An arginine on an exposed strand, one of several in the site, gave a positively charged character to the surface addressed here, which also included a glycine-rich loop. The target was a bacterial protein containing an AraC-type arabinose-binding/dimerisation domain, and the starting design was an 83-residue minibinder.

Target sequence: MKKALLVLTVALLALPARAADPPGFGMWSSAELKRRDAALSTRVGADHSARETLADYGDHRFRLLFRDADGVPEQHDNIVDVVIVQSGQGILLLGGRMIGMRAGGGRGEFLGTGIEGGERHPLGAGDVLHIPPGVPHSFLVPRGQHITYVLVKFPG

Starting design: MSRSRRRARGPGGITREEFAEEAAEVLERAGRPELAAAVRAADLEEQVILLNAFVHSAEDYNYDIPEEDVEEVEELLEEIAAQ

Structure prediction before any mutation:
């Protein structure tokens, strides 16, 4: 009789699963990001990059990208890029004028063959940057090096 | 038209010509005829750049591309990479 009551009391008090994180919460520890970085480095494609989606929230998305050669110049007319560098090093070539501009993969998306002018910003682990819509940019990666970063895209 | 069956390949797998033409056909159906023309005119390296840009842009929230077309391009990219 007392054991049955105690069991019921403990069961009612032991509902800690209700303390789970809210729906939509996401967190990627530095250790987790390092594991994913290592995995991406083994899956580099013909475009000299590898990527995976960490989370998709509809109007914004978190990706992890690995690059081991210069990225193609890009311009996003309707998208803000937020970049958080996880490992490696590179150079952001930013601004100026896109050379050889051609339609990219989607609406308001453009690719180039180069950028004339603009500014060069050395990048290393821990750096955070924001690229507004309509700004040409390219991630340059010196031979024998890589850069891995978290990329968040959202409407601008 | 059924998309459950892919074209038969010769003994060496997908050819460069098959890759370019099939990718361009998907892009035309997806409403991207200028990108399709660029793919037909490009060498393999540029074709891969353009097609990856298509796939990655379709994953962006701000426009609508049929998932089937993205998947078909992804399969073509996998086939040519296996060469």
């Amino acid at each position: 009789m007392k054991k049955a009551l105690l069991v019921l009391t403990v069961a009612l008090l032991a509902l800690p699963a209700r303390a789970a994180d809210p729906p939509g919460f996401g967190m990627w520890s530095s250790a987790e990001l390092k594991r994913r970085d290592a995995a991406l480095s083994t899956r580099v494609g013909a475009d000299h990059s590898a990527r995976e989606t960490l989370a998709d929230y509809g109007d914004h998305r978190f990706r992890l990208l690995f690059r081991d050669a210069d990225g193609v110049p890009e311009q996003h007319d309707n998208i803000v890029d937020v970049v958080i560098v996880q490992s490696g090093q590179g150079i952001l070539l930013l601004g100026g004028r896109m050379i050889g501009m051609r339609a990219g993969g989607g609406r308001g998306e453009f690719l180039g063959t180069g950028i004339e002018g603009g500014e060069r910003h050395p990048l290393g682990a821990g750096d955070v940057l924001h690229i507004p819509p309509g700004v040409p940019h390219s991630f340059l990666v010196p031979r024998g090096q890589h850069i891995t970063y978290v990329l968040v895209k959202f409407p601008g | 038209m059924s998309r459950s069956r892919r074209r038969a390949r010769g003994p060496g797998g997908i050819t460069r010509e098959e890759f370019a033409e099939e990718a361009a056909e998907v892009l035309e159906r997806a409403g991207r005829p200028e990108l399709a023309a660029a793919v037909r005119a490009a060498d393999l390296e540029e074709q891969v750049i353009l097609l990856n840009a298509f796939v990655h842009s379709a994953e962006d929230y701000n426009y609508d591309i049929p998932e089937e077309d993205v998947e078909e391009v992804e399969e073509l990219l996998e086939e040519i990479a296996a060469q």

All structures were predicted, and every binding outcome was computed from them rather than measured. The binder met the target mainly through its third helix. Each trial introduced one binder mutation into the template, meaning the best design up to that point, and was judged against it.

## Trial 1: Val48

Mutating valine 48 to isoleucine left predicted affinity about the same. On the third helix, valine had only grazed target Ala46, whereas the longer isoleucine packed against it. The closer contact brought no evident benefit, and valine was retained.

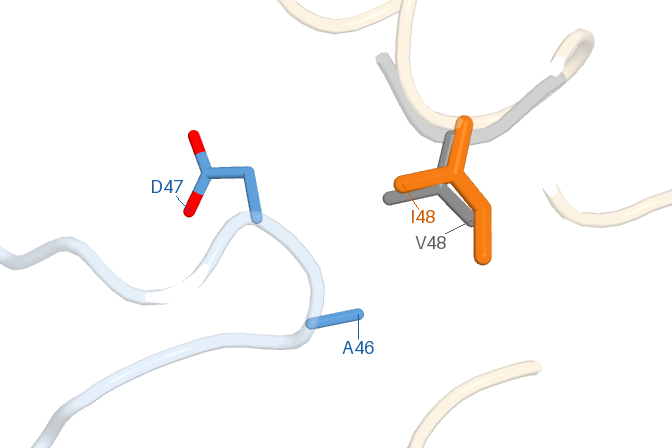
Valine 48 to isoleucine beside target Ala46 and Asp47, with the old side chain in gray, the new one in orange and target residues in blue. Each close-up shows one of several predicted models, with close polar atoms joined by dashes; the discussion ignores those that don't recur across predictions.

## Trial 2: Asp60

With aspartate 60 changed to arginine, predicted affinity fell. The aspartate, late in the third helix, had formed a salt bridge with target Arg63 and rested against target Lys153. The variant could not be placed reliably, plausibly because these basic residues repelled the new positive charge.

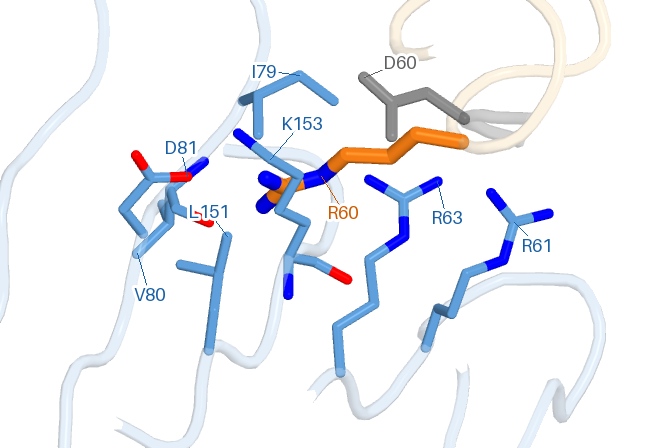
Aspartate 60 to arginine, overlaid on the template's pose near target Arg61, Arg63 and Lys153.

## Trial 3: Val48

Changing valine 48 to leucine made little difference to predicted affinity. Leucine branches farther from the backbone than valine, but it too merely brushed target Ala46, and it was not adopted.

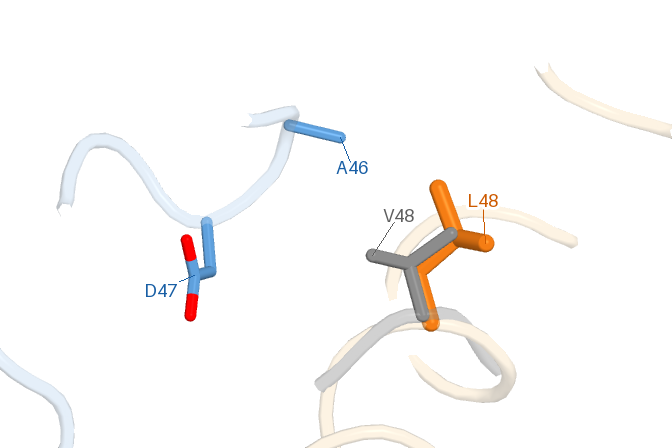
Valine 48 to leucine, with target Ala46 and Asp47.

## Trial 4: Ala53

The mutation of alanine 53 to isoleucine lowered predicted affinity. From the third helix, alanine had lightly touched target Gly105 and Leu111. No dependable binding arrangement emerged for the variant, suggesting that a branched side chain was too bulky for this space.

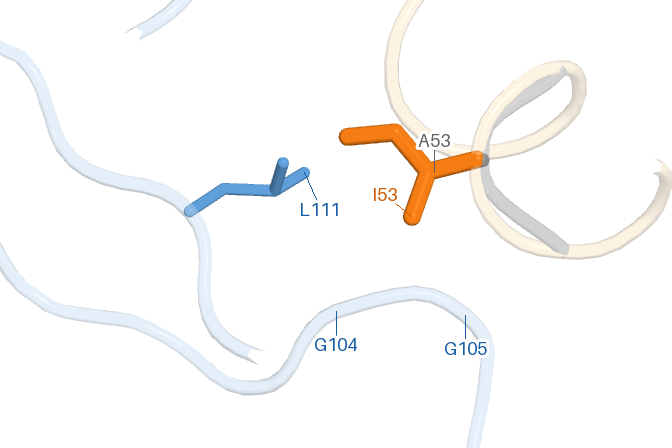
Alanine 53 to isoleucine, overlaid on the template's pose beside target Gly104, Gly105 and Leu111.

## Trial 5: Glu59

When glutamate 59 was changed to lysine, predicted affinity dropped. This third-helix residue had made a backbone hydrogen bond to target Arg61 and a salt bridge with target Arg63. The variant's placement was uncertain, but reversing the charge probably turned an attraction into a repulsion.

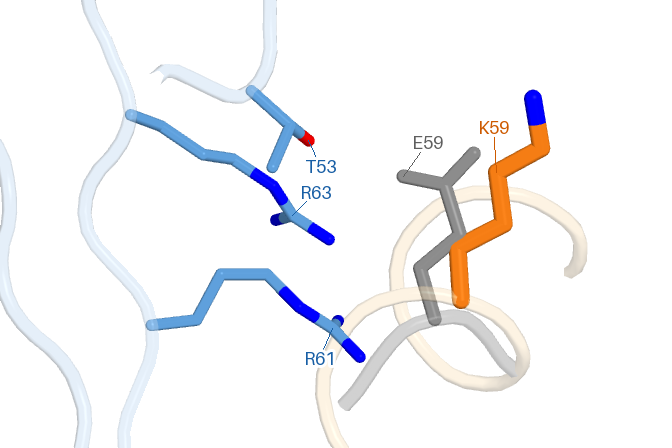
Glutamate 59 to lysine, overlaid on the template's pose with target Thr53, Arg61 and Arg63.

## Trial 6: Glu34

Mutating glutamate 34 to tyrosine reduced predicted affinity. The glutamate lay on the second helix without any persistent target contact, and the variant gave no trustworthy model of the complex. The contacts did not explain the loss.

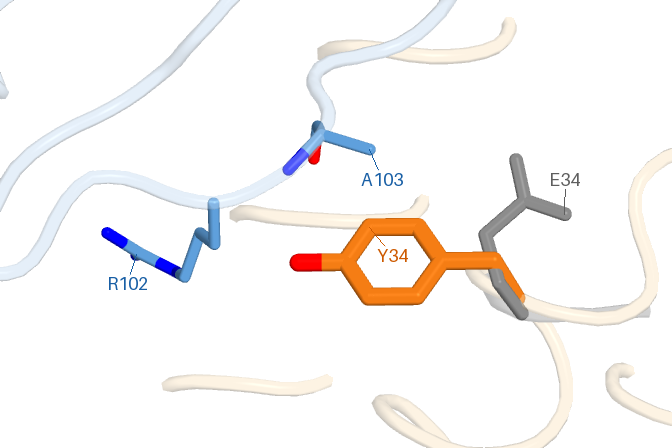
Glutamate 34 to tyrosine, overlaid on the template's pose near target Arg102 and Ala103.

## Trial 7: Leu35

The change of leucine 35 to arginine produced a fall in predicted affinity. This second-helix leucine had skimmed target Ala103, Gly104 and Gly105. The variant's position was unresolved, although a long cationic side chain may have been ill suited to a target loop flanked by arginines.

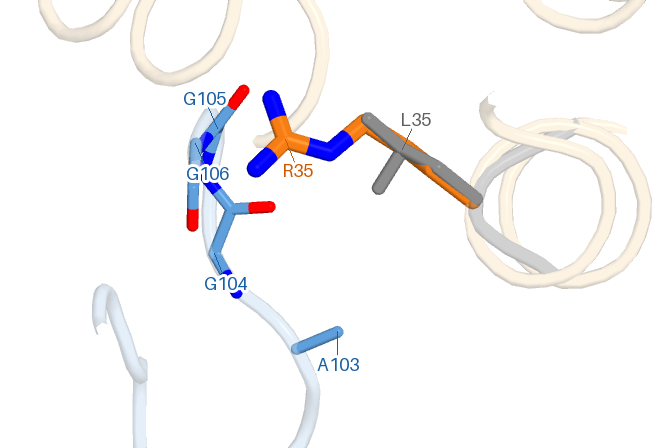
Leucine 35 to arginine, overlaid on the template's pose along target Ala103 to Gly106.

## Trial 8: His56

On mutation of histidine 56 to tyrosine, predicted affinity rose sharply. Histidine, on the third helix, had packed against target Arg51 and hydrogen-bonded to it. Tyrosine gave up that bond but lay against both Arg51 and Arg63 of the target, as aromatic rings often do with flat guanidinium groups.

Farther along the helix, binder Leu44 gained packing against target Ala46, while binder Val48 packed against target Asp47 and binder Asn52 hydrogen-bonded to it. The gain may therefore have reflected better seating of the whole helix. The Tyr56 design became the template.

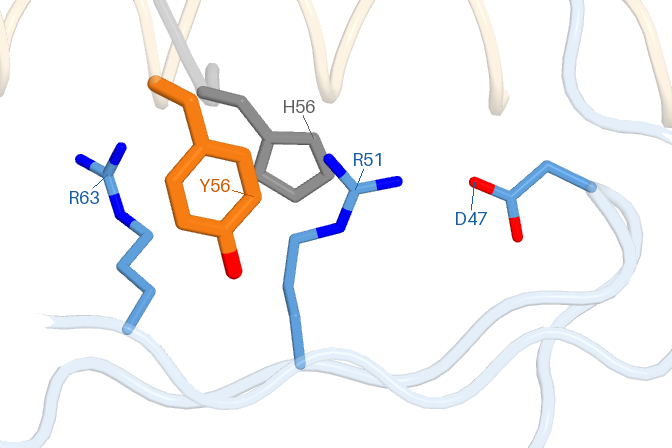
Histidine 56 to tyrosine, with target Asp47, Arg51 and Arg63.

## Trial 9: Leu27

Shortening leucine 27 to alanine lowered predicted affinity. Neither side chain, on the first helix, kept contact with the target. Binder Asn52 and Ser57 gained contacts, but binder Arg32 lost its hydrogen bond to the backbone of target Gly104, and binder Asp60 lost its salt bridge with target Arg63. Leucine may have supported the interface indirectly through the binder's fold.

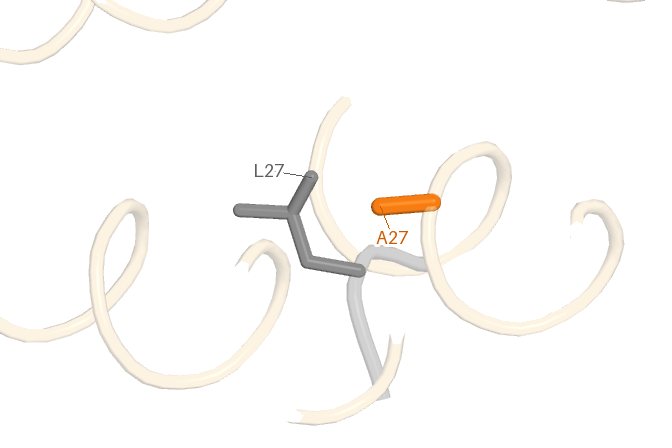
Leucine 27 to alanine, with no target residue near enough to be drawn.

## Trial 10: Asp60

After the mutation of aspartate 60 to glutamate, predicted affinity fell steeply. In this template, aspartate formed salt bridges with target Arg61 and Arg63, made a backbone hydrogen bond to the former and packed against target Lys153. The variant had no reliable bound position. Because the charge was conserved, the result suggested that side-chain length also mattered.

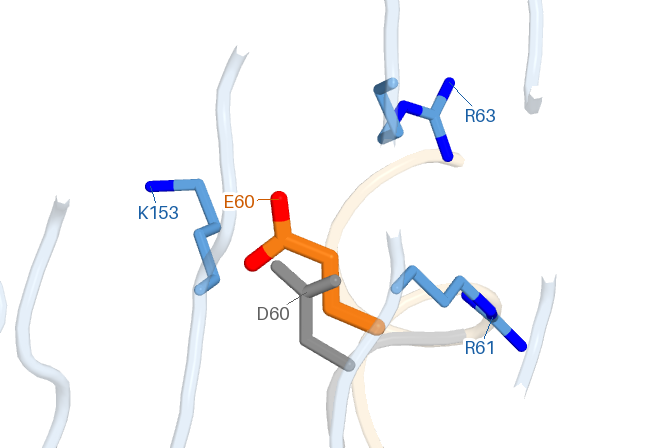
Aspartate 60 to glutamate among target Arg61, Arg63 and Lys153.

## Trial 11: Ala53

Changing alanine 53 to leucine caused a large fall in predicted affinity. Alanine had made glancing contact with target Gly104, Gly105 and Leu111, and the leucine complex could not be modelled with confidence. As with isoleucine, crowding was the likely cause: a light contact need not mean that there is room to fill.

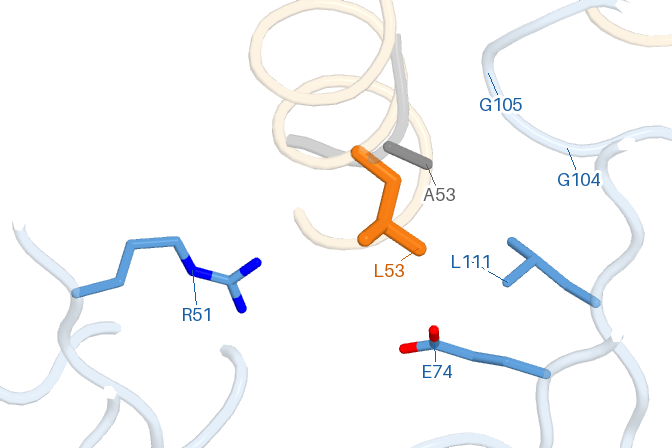
Alanine 53 to leucine near target Gly104, Gly105 and Leu111.

## Trial 12: Tyr56

Mutating tyrosine 56 to glutamate raised predicted affinity greatly. Glutamate preserved the packing against target Arg51 and Arg63 and added a salt bridge to Arg51, so it probably supplied a charge complementarity that the neutral ring lacked.

Elsewhere, binder Ile49 gained packing against target Leu111, as did binder Asn52 against target Arg51, and binder Asn62 formed a hydrogen bond to the backbone of target Gly58. Glu56 was carried forward in the new template.

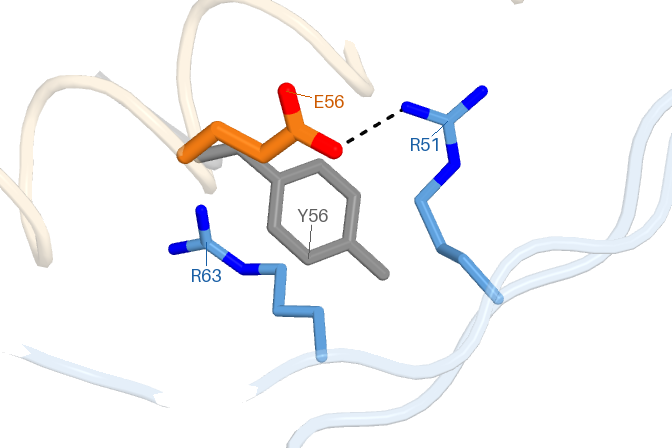
Tyrosine 56 to glutamate beside target Arg51 and Arg63.

## Trial 13: Glu56

With glutamate 56 changed to tryptophan, predicted affinity dropped sharply. The indole still lay against target Arg51 and Arg63 but could not form the salt bridge. Binder Ile49 also parted from target Leu111, and binder Tyr63 lost its hydrogen bond to the backbone of target Arg107. A larger ring apparently could not substitute for the charge.

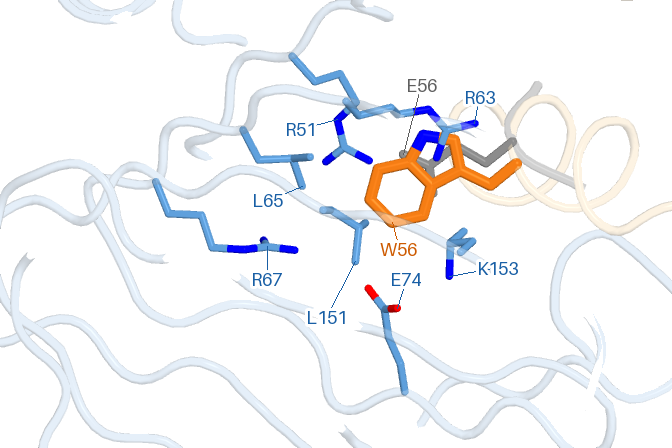
Glutamate 56 to tryptophan, with target Arg51, Arg63, Glu74 and Lys153.

## Trial 14: Arg32

The mutation of arginine 32 to threonine greatly reduced predicted affinity. Arginine had reached from a binder loop to hydrogen-bond with the backbone of target Gly105, whereas the shorter threonine made no lasting contact. Binder Glu56 lost its packing against target Arg51, and binder Asp60 lost its backbone hydrogen bond to target Arg61 and its salt bridge with target Arg63. The arginine may thus have helped hold the main helix in place.

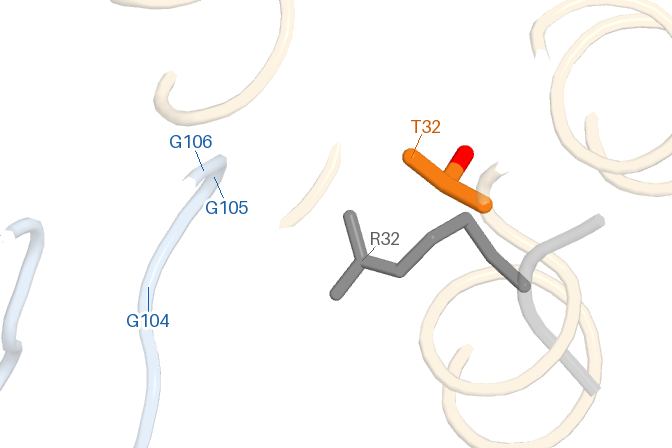
Arginine 32 to threonine near target Gly104, Gly105 and Gly106.

## Trial 15: Asn62

Changing asparagine 62 to aspartate left predicted affinity essentially level. In the loop after the third helix, asparagine had hydrogen-bonded to the backbone of target Gly58, while aspartate held no stable contact. That bond appeared dispensable, and the template was kept.

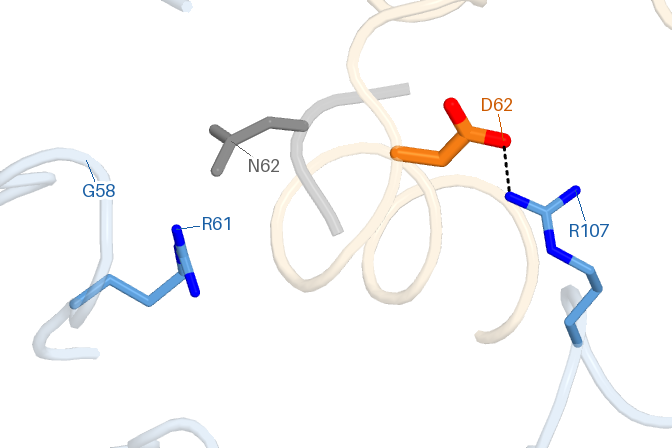
Asparagine 62 to aspartate, with target Gly58, Arg61 and Arg107.

## Trial 16: Tyr63

When tyrosine 63 was mutated to tryptophan, predicted affinity scarcely moved. This loop tyrosine had packed against target Gly106 and hydrogen-bonded to the backbone of target Arg107. Tryptophan spread across target Gly105 to Arg107 without that bond, and binder Ser57 lost its bond to the backbone of target Gly106. Broader packing may have offset these losses, and tyrosine stayed.

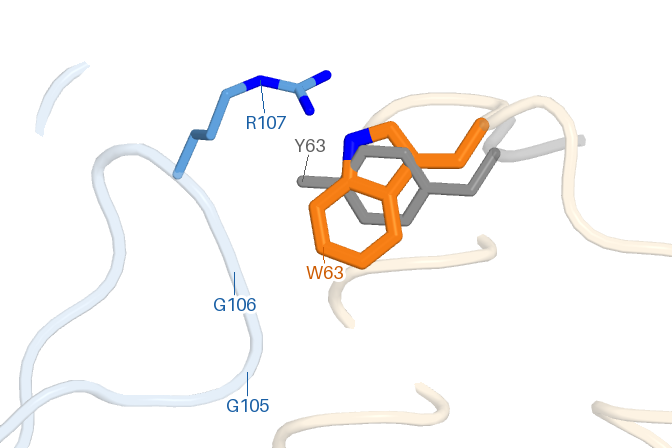
Tyrosine 63 to tryptophan beside target Gly105, Gly106 and Arg107.

## Trial 17: Ala53

Mutating alanine 53 to histidine lowered predicted affinity. Where alanine had made only light contact, histidine packed against target Gly104, Glu109 and Leu111 and hydrogen-bonded to the backbone of target Gly105. Binder Glu59 and Tyr61 also found new packing. However, binder Ile49 left target Leu111, binder Tyr61 left target Ile79, and binder Asp60 lost its backbone hydrogen bond to target Arg61. Accommodating the ring seemingly shifted the helix at a net cost.

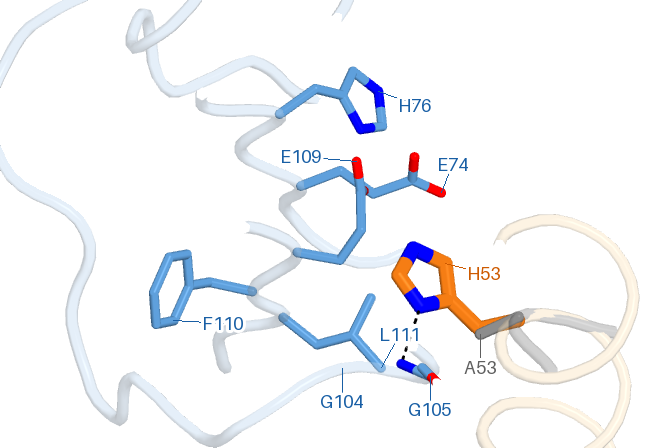
Alanine 53 to histidine among target Gly104, Gly105, Glu109 and Leu111.

## Trial 18: Arg32

On changing arginine 32 to serine, predicted affinity fell heavily. Like threonine, serine lost the hydrogen bond to target Gly105, probably for lack of reach. Binder Ile49 separated from target Leu111, and binder Glu56 exchanged its packing against target Arg51 and Arg63 for a position against target Lys153, close to the like charge of target Glu74.

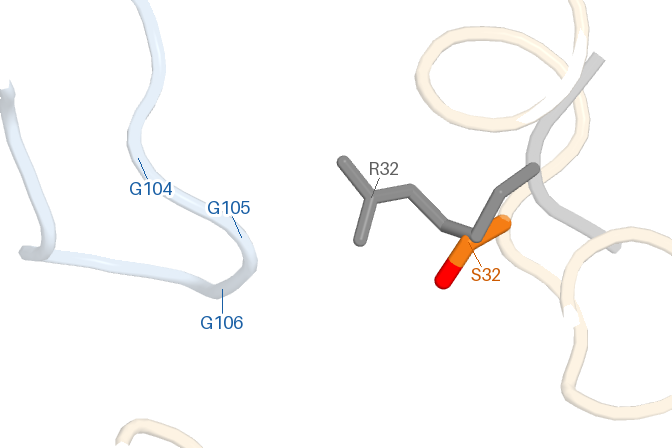
Arginine 32 to serine near target Gly104, Gly105 and Gly106.

## The resulting design and the target's preferences

The best design was that of trial 12. It differed from the start only by histidine 56 to glutamate, and it had far higher predicted affinity and a confidently modelled interface.

Final design: MSRSRRRARGPGGITREEFAEEAAEVLERAGRPELAAAVRAADLEEQVILLNAFVESAEDYNYDIPEEDVEEVEELLEEIAAQ

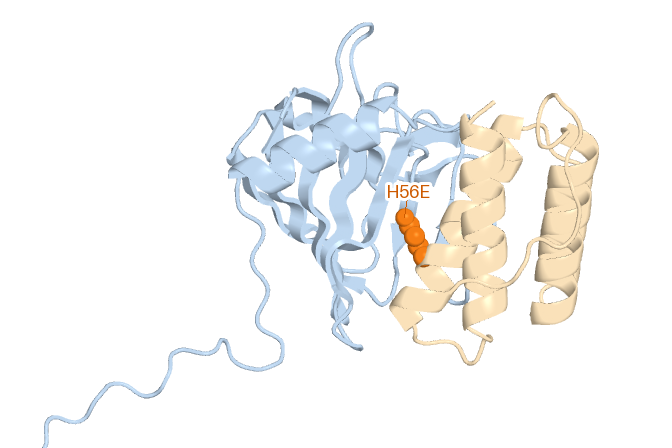
The final complex, with the target in pale blue, the binder in pale orange and the side chain from histidine 56 to glutamate as orange spheres.

The predictions favored an acidic helix face against the target's basic strands. Binder Glu56 paired with target Arg51, binder Glu59 with target Arg63, and binder Asp60 with target Arg61, Arg63 and Lys153. Glutamate was preferred to every ring tried at position 56, while position 60 favored the shorter acid. Beside the target's glycine-rich loop, the models preferred a small alanine at binder position 53 and a long hydrogen-bond donor, arginine, at position 32. Binder Ile49 and Tyr61 supplied hydrophobic and aromatic packing, although neither was varied.

Binder positions 48, 62 and 63 tolerated similar side chains without predicted gain. The changes to avoid, on these predictions, were positive charge at 35, 59 or 60, a longer acid at 60, bulk at 53 and short side chains at 32. Alanine at 27 and tyrosine at 34 were also disfavored, even though the original residues made no steady contact with the target.